Interviewer: The target is a SnoaL-like domain-containing protein from leotiomyceta: MVYNITEKETQPTIYSHINGSPSEINDRYCVSELCKGWPVYRDASEWNHYRHLFAKEGAFVFTTWSGGLPIDDFIKTSIKGRANGDFIMHRENGTLVDLNPSTQRAVGKMKATITQRFSWDGVDFDIECDCRFINFCLKEEGEWKIVYIKLFYEKDRVVPVDGRTVPQFDRTELEKYPPGYQYLAVAQSRLGHPILNDLPTMDNQAFFDLYAAMDAWLQGRPVGDLLEIPKEAVPRY

The starting binder is a nanobody: QLQLVESGGGLVQAGGSMRLSCAASRNLNFWEMGWHRQAPGKQRELVAKILGILEDYADSVKGRFTISRDNTKNTVYLQMNSLKVEDTAVYYCAAKRPYSKEFYWGQGTQVTVSS

Backbone model:
Amino acid sequence: MVYNITEKETQPTIYSHINGSPSEINDRYCVSELCKGWPVYRDASEWNHYRHLFAKEGAFVFTTWSGGLPIDDFIKTSIKGRANGDFIMHRENGTLVDLNPSTQRAVGKMKATITQRFSWDGVDFDIECDCRFINFCLKEEGEWKIVYIKLFYEKDRVVPVDGRTVPQFDRTELEKYPPGYQYLAVAQSRLGHPILNDLPTMDNQAFFDLYAAMDAWLQGRPVGDLLEIPKEAVPRY
Amino acid sequence: QLQLVESGGGLVQAGGSMRLSCAASRNLNFWEMGWHRQAPGKQRELVAKILGILEDYADSVKGRFTISRDNTKNTVYLQMNSLKVEDTAVYYCAAKRPYSKEFYWGQGTQVTVSS
Repeated sequence: MVYNITEKETQPTIYSHINGSPSEINDRYCVSELCKGWPVYRDASEWNHYRHLFAKEGAFVFTTWSGGLPIDDFIKTSIKGRANGDFIMHRENGTLVDLNPSTQRAVGKMKATITQRFSWDGVDFDIECDCRFINFCLKEEGEWKIVYIKLFYEKDRVVPVDGRTVPQFDRTELEKYPPGYQYLAVAQSRLGHPILNDLPTMDNQAFFDLYAAMDAWLQGRPVGDLLEIPKEAVPRY
Repeated sequence: QLQLVESGGGLVQAGGSMRLSCAASRNLNFWEMGWHRQAPGKQRELVAKILGILEDYADSVKGRFTISRDNTKNTVYLQMNSLKVEDTAVYYCAAKRPYSKEFYWGQGTQVTVSS
């Protein structure tokens, strides 16, 4: 069943999203820069700059292999993965921000392509996965910070490095994962990562929960249940 | 209602090998899983732990023990090589969420290393 998102999207007349006062434009620009820190700092292994994007406490990241890790554990795992030869990069394809000045809450919506290089039995290939990074942001001591990141996964593909050669993927392995990231999931699982199979894709409940969370966040309402933030988390929004 | 069930313990000669298994009653792939041990009259101590691809070991077992996980079977393993008499203990499987201090424990399995 295809859900009609037009009735569930954040409304353009309610939140600052395009145009606006000088202060609204400045705030949206700051949040947009935070979003871009992932492809710029993480890809470059600038872990100090990357960590500084996030709130001091309570920040969680949901990716295919992170399962909602606290940001410090996500960074430790990412460092280990890079030392093991994981070659993951990200292209930013455009970023817009919804801001509610009355709650000082913002949602950064970054279109991106995850690009990760793999080698199977001497065949080099990339997985490219088109997605949207949803960054839940607030002000901490006068500075915008990321608290939560969760992604929509739209579609992926296998891309030959030499222009012609790709490995064969087993359809039964691919079918374990949603179509939005099934190739990425299979390839990442072979690197030893546990892989989530219920992340947001265009037509599942997690996708609609993420949209509901964006609106609730902007209204200053709790999002922990919608985003599956652990109940023990402190702080928990 | 989380249950952790250990297996694989028993008697082994010094220098030998043994593999412990811990089956979880549900998916704990994104939890910190580990092995702790308690020798008679001593405090329980961390042996090894795993979170995703992160592995950490007690100094006394580095290079001899390997922790691993089978994501499809909800099972964590401890491969113990070059066993020493001082490795004799009850070994406990442990699980916790990375953001929590609260451990869930298995019943323990005895490992006895004879000279």

How does it sit?

Designer: In CDR1, Phe30 lies against target loop residues Ser66, Gly67 and Pro194 to Leu196. In CDR2, Leu51, Ile53 and Leu54 meet the target helix carrying Asp73, Lys76, Thr77 and Lys80. In CDR3, Arg97 and Tyr99 reach target Glu232. Numbering is sequential along each chain, not by an antibody scheme. Every structure and outcome here is computed, not measured.

Interviewer: With that design as the reference, what does F30H do to those loop contacts?

Designer: The mutant is expected to be a weaker binder. It has no reliable placement on the target, so this version of the interface may depend on phenylalanine's nonpolar ring.

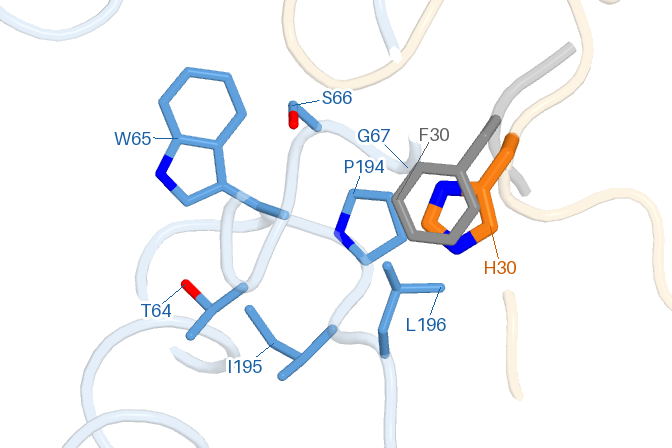
F30H, with the old side chain gray, the new one orange and target residues, including Ser66 and Pro194, blue. Only one of the repeated predictions is pictured each time, with dashes for its possible hydrogen bonds; the description keeps to bonds found in a majority of the models.

Interviewer: What about W31F? Binder Trp31 has no consistent contact with the target.

Designer: Predicted binding weakens, and the pose becomes uncertain. Contacts don't explain this, though tryptophan might support the nanobody's own loop.

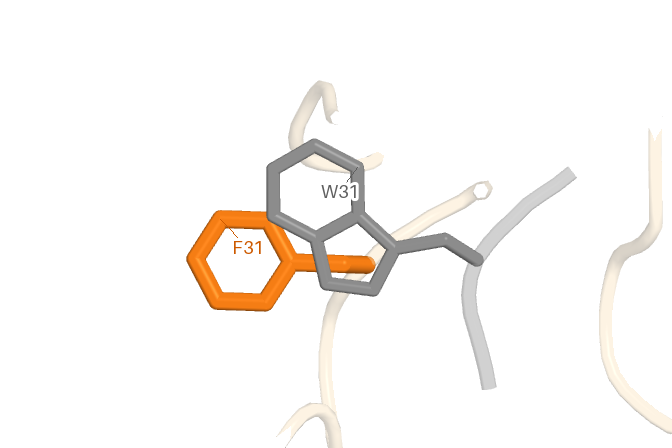
W31F, with no target residue near enough to draw.

Interviewer: And N29A with F30H? Both original residues touch target Pro194.

Designer: The pair is expected to bind more weakly. With no dependable pose, and F30H already unfavorable alone, alanine's part is unclear.

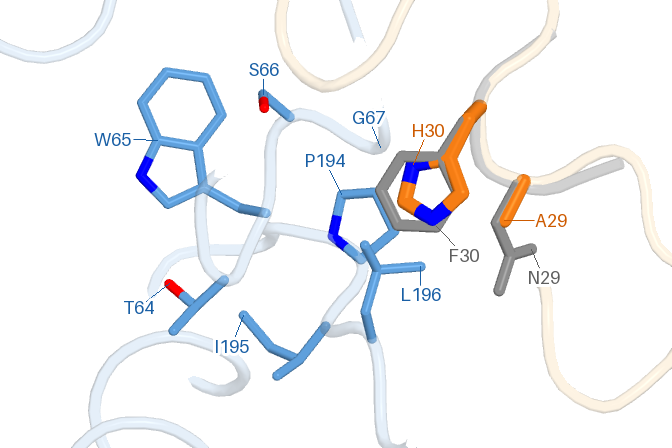
N29A and F30H beside target Ser66, Gly67 and Pro194.

Interviewer: Suppose F30I puts isoleucine against those same loops?

Designer: A weaker binder is expected, with no settled orientation. Isoleucine is nonpolar too, so the flat shape of a ring may matter here.

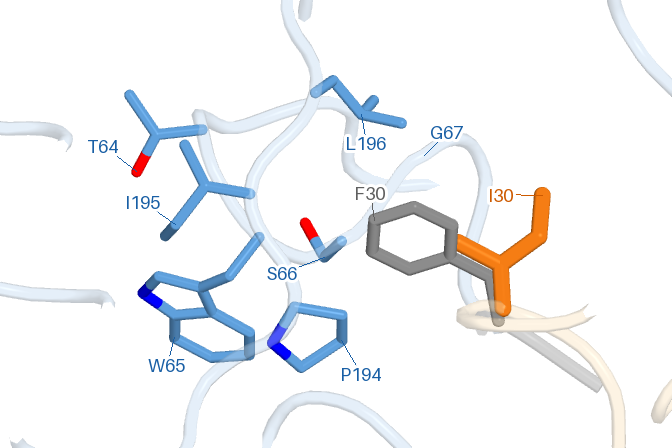
F30I with target Ser66, Pro194 and Leu196.

Interviewer: How about L54F with R97N? Binder Leu54 rests on target Lys76, Thr77 and Lys80, while Arg97 forms a salt bridge with target Glu232.

Designer: Expected binding drops, and the complex cannot be placed with confidence. Added bulk at the helix or the missing positive charge could be responsible.

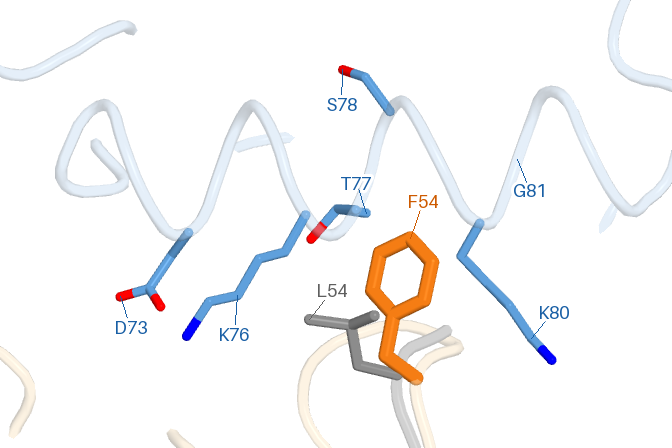
L54F laid onto the reference pose, near target Lys76, Thr77 and Lys80.

Interviewer: Binder Leu51 leans on target Asp73. What happens with L51W?

Designer: It is expected to be a weaker binder. No trustworthy pose emerges, perhaps because the large indole is hard to fit beside the helix.

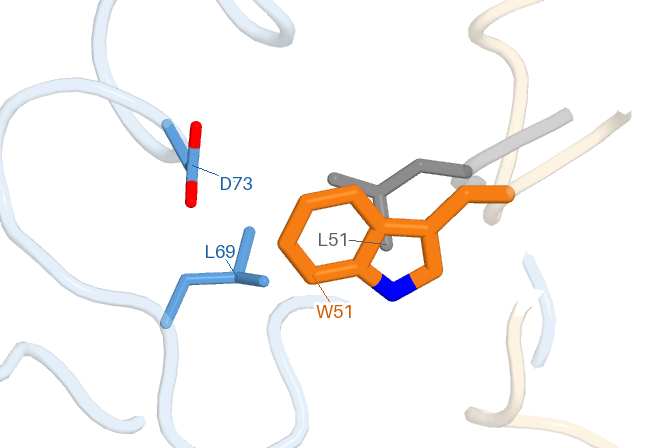
L51W with target Leu69 and Asp73.

Interviewer: What of F30S with G52L? Phe30 spans the target loops, and binder Gly52 just grazes target Pro194.

Designer: The prediction is weaker binding, with the placement unresolved. Losing the ring is a plausible cause, but this pair cannot tell us what leucine contributes.

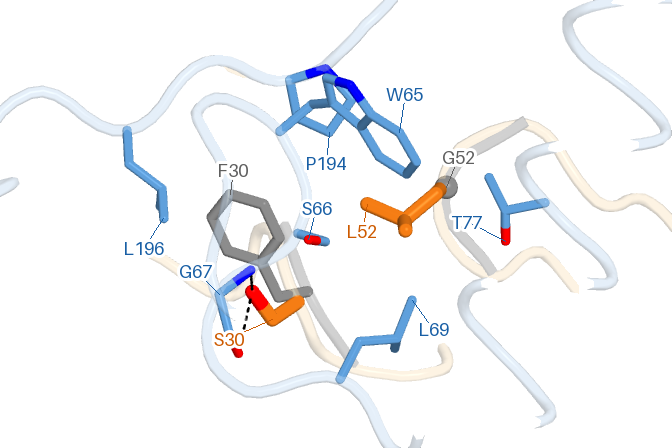
F30S and G52L among target Ser66, Thr77 and Pro194.

Interviewer: And N29L with P98F? Asn29 touches target Pro194, while binder Pro98 brushes target Leu69, Pro70 and Asp73.

Designer: This mutant is also expected to bind more weakly, so the start remains the reference. Its pose is uncertain. Replacing proline might loosen CDR3, although neither mutation is isolated.

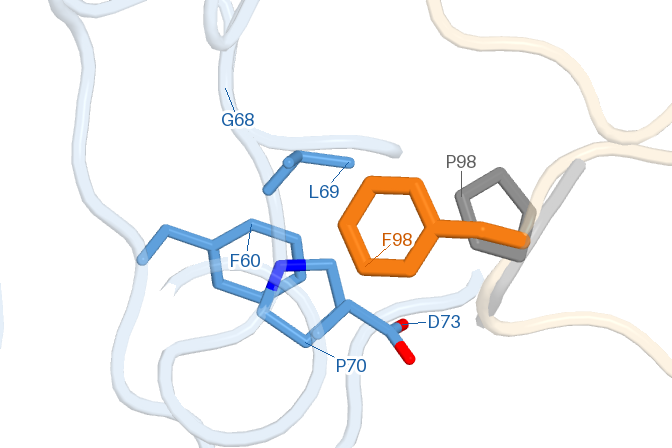
P98F laid onto the reference pose, near target Leu69, Pro70 and Asp73.

Interviewer: What does G52L do alone, at the glycine skimming target Pro194?

Designer: It is expected to be a stronger binder and becomes the reference. Leu52 packs against target Ser66, Thr77 and Pro194, probably filling space between the helix and the loops that glycine leaves empty. That suggests F30S is the liability in their earlier pairing.

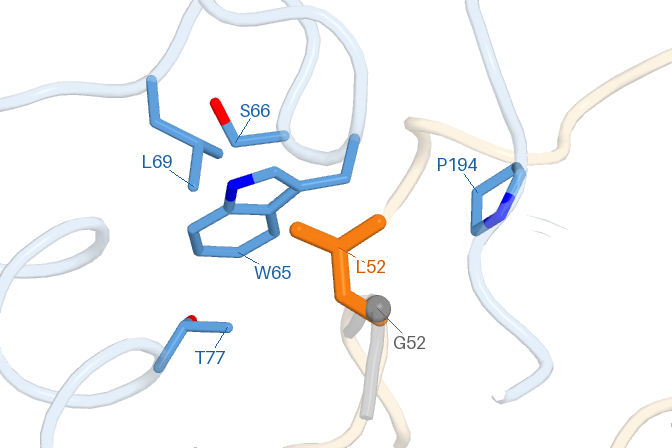
G52L with target Ser66, Thr77 and Pro194.

Interviewer: With Leu52 carried forward, what about E102L? Binder Glu102 makes no lasting target contact.

Designer: Predicted binding is about the same, and the mutation is not kept. Leucine finds no steady partner either, which may explain the indifference.

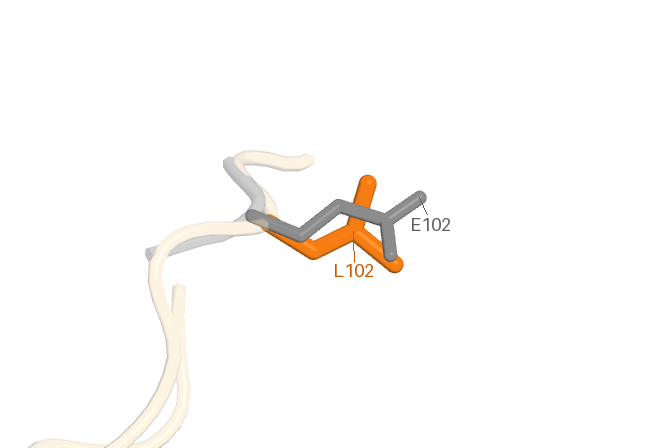
E102L, with no target residue within drawing range.

Interviewer: How do L51Y and S100H fare together? Leu51 meets target Asp73, and binder Ser100 meets target Glu232.

Designer: They are expected to make a weaker binder. Tyr51 contacts target Leu69 instead, and His100 only brushes Glu232. As with tryptophan, an aromatic at 51 may fit poorly, but either mutation could carry the cost.

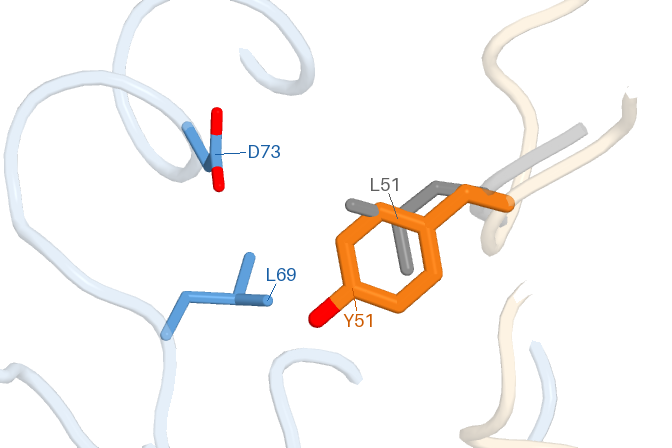
L51Y beside target Leu69 and Asp73.

Interviewer: And Y99G with E102L? Tyr99 lies against target Phe60, Pro230 and Glu232, while Glu102 has no regular partner.

Designer: This is expected to be a far stronger binder, and both mutations enter the reference. Gly99 only skims the target, and Leu102 now reaches target Glu232. Binder Arg97 gains packing with target Pro230, and Pro98 with target Pro70, while Ile53 loses target Thr77. Removing the tyrosine may let CDR3 settle closer. Since E102L alone changes little, Y99G is the likelier driver, though the two may cooperate.

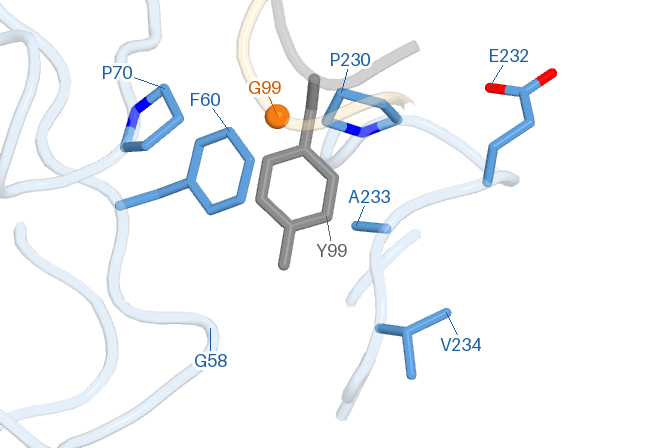
Y99G with target Phe60, Pro70, Pro230 and Glu232.

Interviewer: Binder Ser100 now touches target Glu232 only lightly. What does S100Q do?

Designer: Binding is expected to weaken, so serine stays. Gln100 lies against target Pro230 and Glu232, and Ile53 regains target Thr77, but Leu102 loses Glu232. The longer side chain may make its contacts by shifting the loop into a less favorable position.

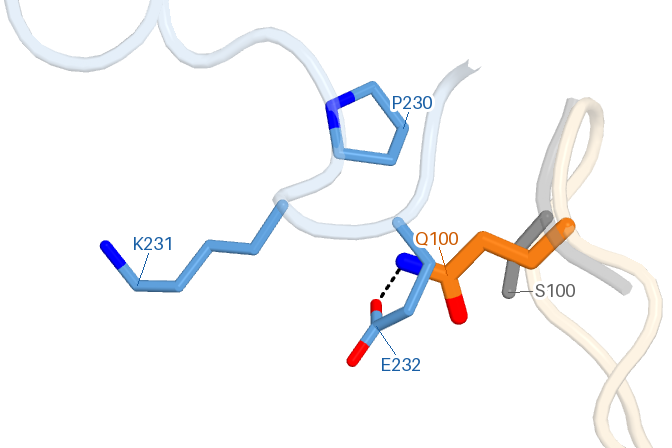
S100Q near target Pro230, Lys231 and Glu232.

Interviewer: What about F30H on this reference? Phe30 still touches target Ser66, Gly67, Pro194, Ile195 and Leu196.

Designer: Here it is expected to be a stronger binder, and it becomes the reference. His30 keeps that packing except with Ile195, and hydrogen bonds to the backbone of target Trp65 and Pro194. Binder Leu52 also gains contact with Trp65. The same mutation is unfavorable in the starting design. Hydrogen bonds need precise geometry, so the intervening mutations may hold histidine where its polar atoms can find partners.

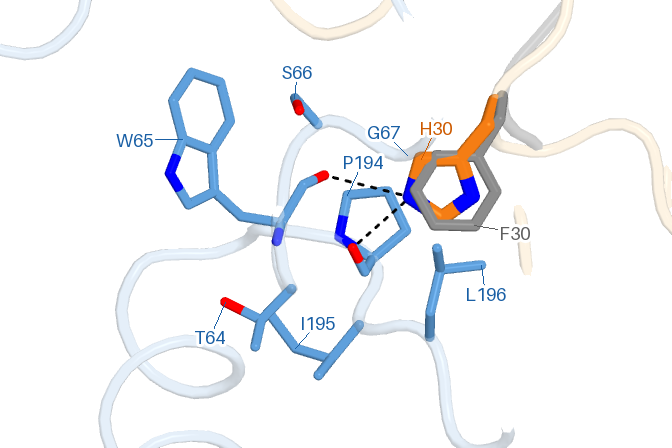
F30H with target Trp65, Ser66, Gly67 and Pro194.

Interviewer: Next door, Asn29 rests on target Pro194. What about N29F?

Designer: The expectation is a weaker binder, so asparagine stays. Phe29 still touches Pro194, but binder Leu52 no longer does. The larger ring may disturb how the nanobody gathers around that proline.

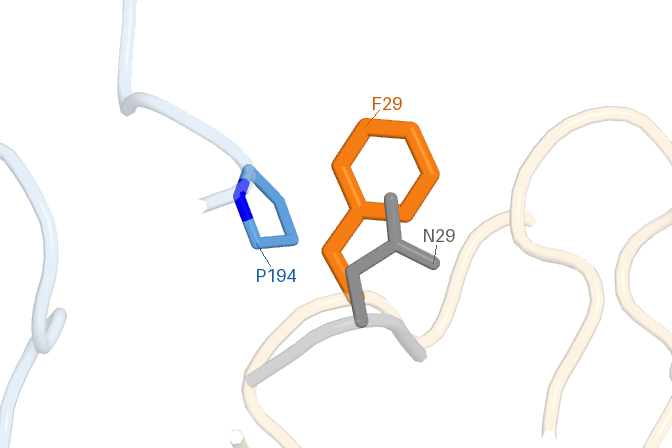
N29F beside target Pro194.

Interviewer: And G99L? Gly99 lightly brushes target Phe60, Pro70, Glu232 and Ala233.

Designer: That mutant is expected to be a far weaker binder. Leu99 packs against Phe60, Pro70 and Ala233, and Leu52 gains target Leu69, but binder Arg97 loses a hydrogen bond to the backbone of target Glu228. Like tyrosine, leucine probably makes local contacts at the expense of the whole loop's fit.

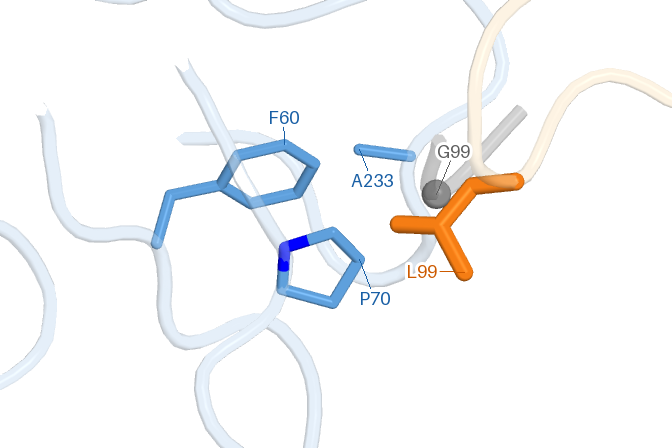
G99L with target Phe60, Pro70 and Ala233.

Interviewer: Which design comes out best overall?

Designer: The one carrying F30H, G52L, Y99G and E102L. It has a confidently modelled interface and is expected to be a far stronger binder than the start: QLQLVESGGGLVQAGGSMRLSCAASRNLNHWEMGWHRQAPGKQRELVAKILLILEDYADSVKGRFTISRDNTKNTVYLQMNSLKVEDTAVYYCAAKRPGSKLFYWGQGTQVTVSS

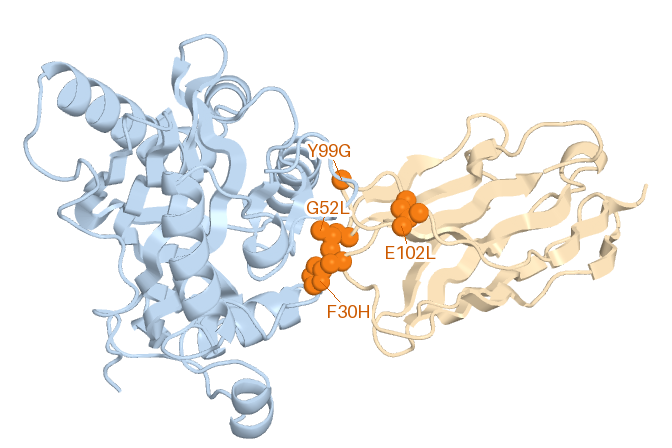
The final complex, with the target pale blue, the binder pale orange and side chains that differ from the start as orange spheres.

Interviewer: So what does this target want from a binder?

Designer: In CDR2, the predictions favor aliphatic side chains. Leu52 bridges target Trp65, Ser66, Thr77 and Pro194, while Leu51, Ile53 and Leu54 line the helix. In CDR1 they favor keeping Asn29 and Trp31, with a flat ring at 30. Histidine is preferred there in the design that already has Leu52, Gly99 and Leu102, where it bonds to the target backbone.

In CDR3 they favor glycine at 99, with Pro98 against target Leu69 and Pro70, and Arg97 reaching target Glu228 and Pro230. Leu102 shows no benefit alone. The predictions argue against isoleucine at 30, phenylalanine at 29 or 31, large aromatics at 51, longer side chains at 100 and especially bulk at 99, even when it adds contacts of its own.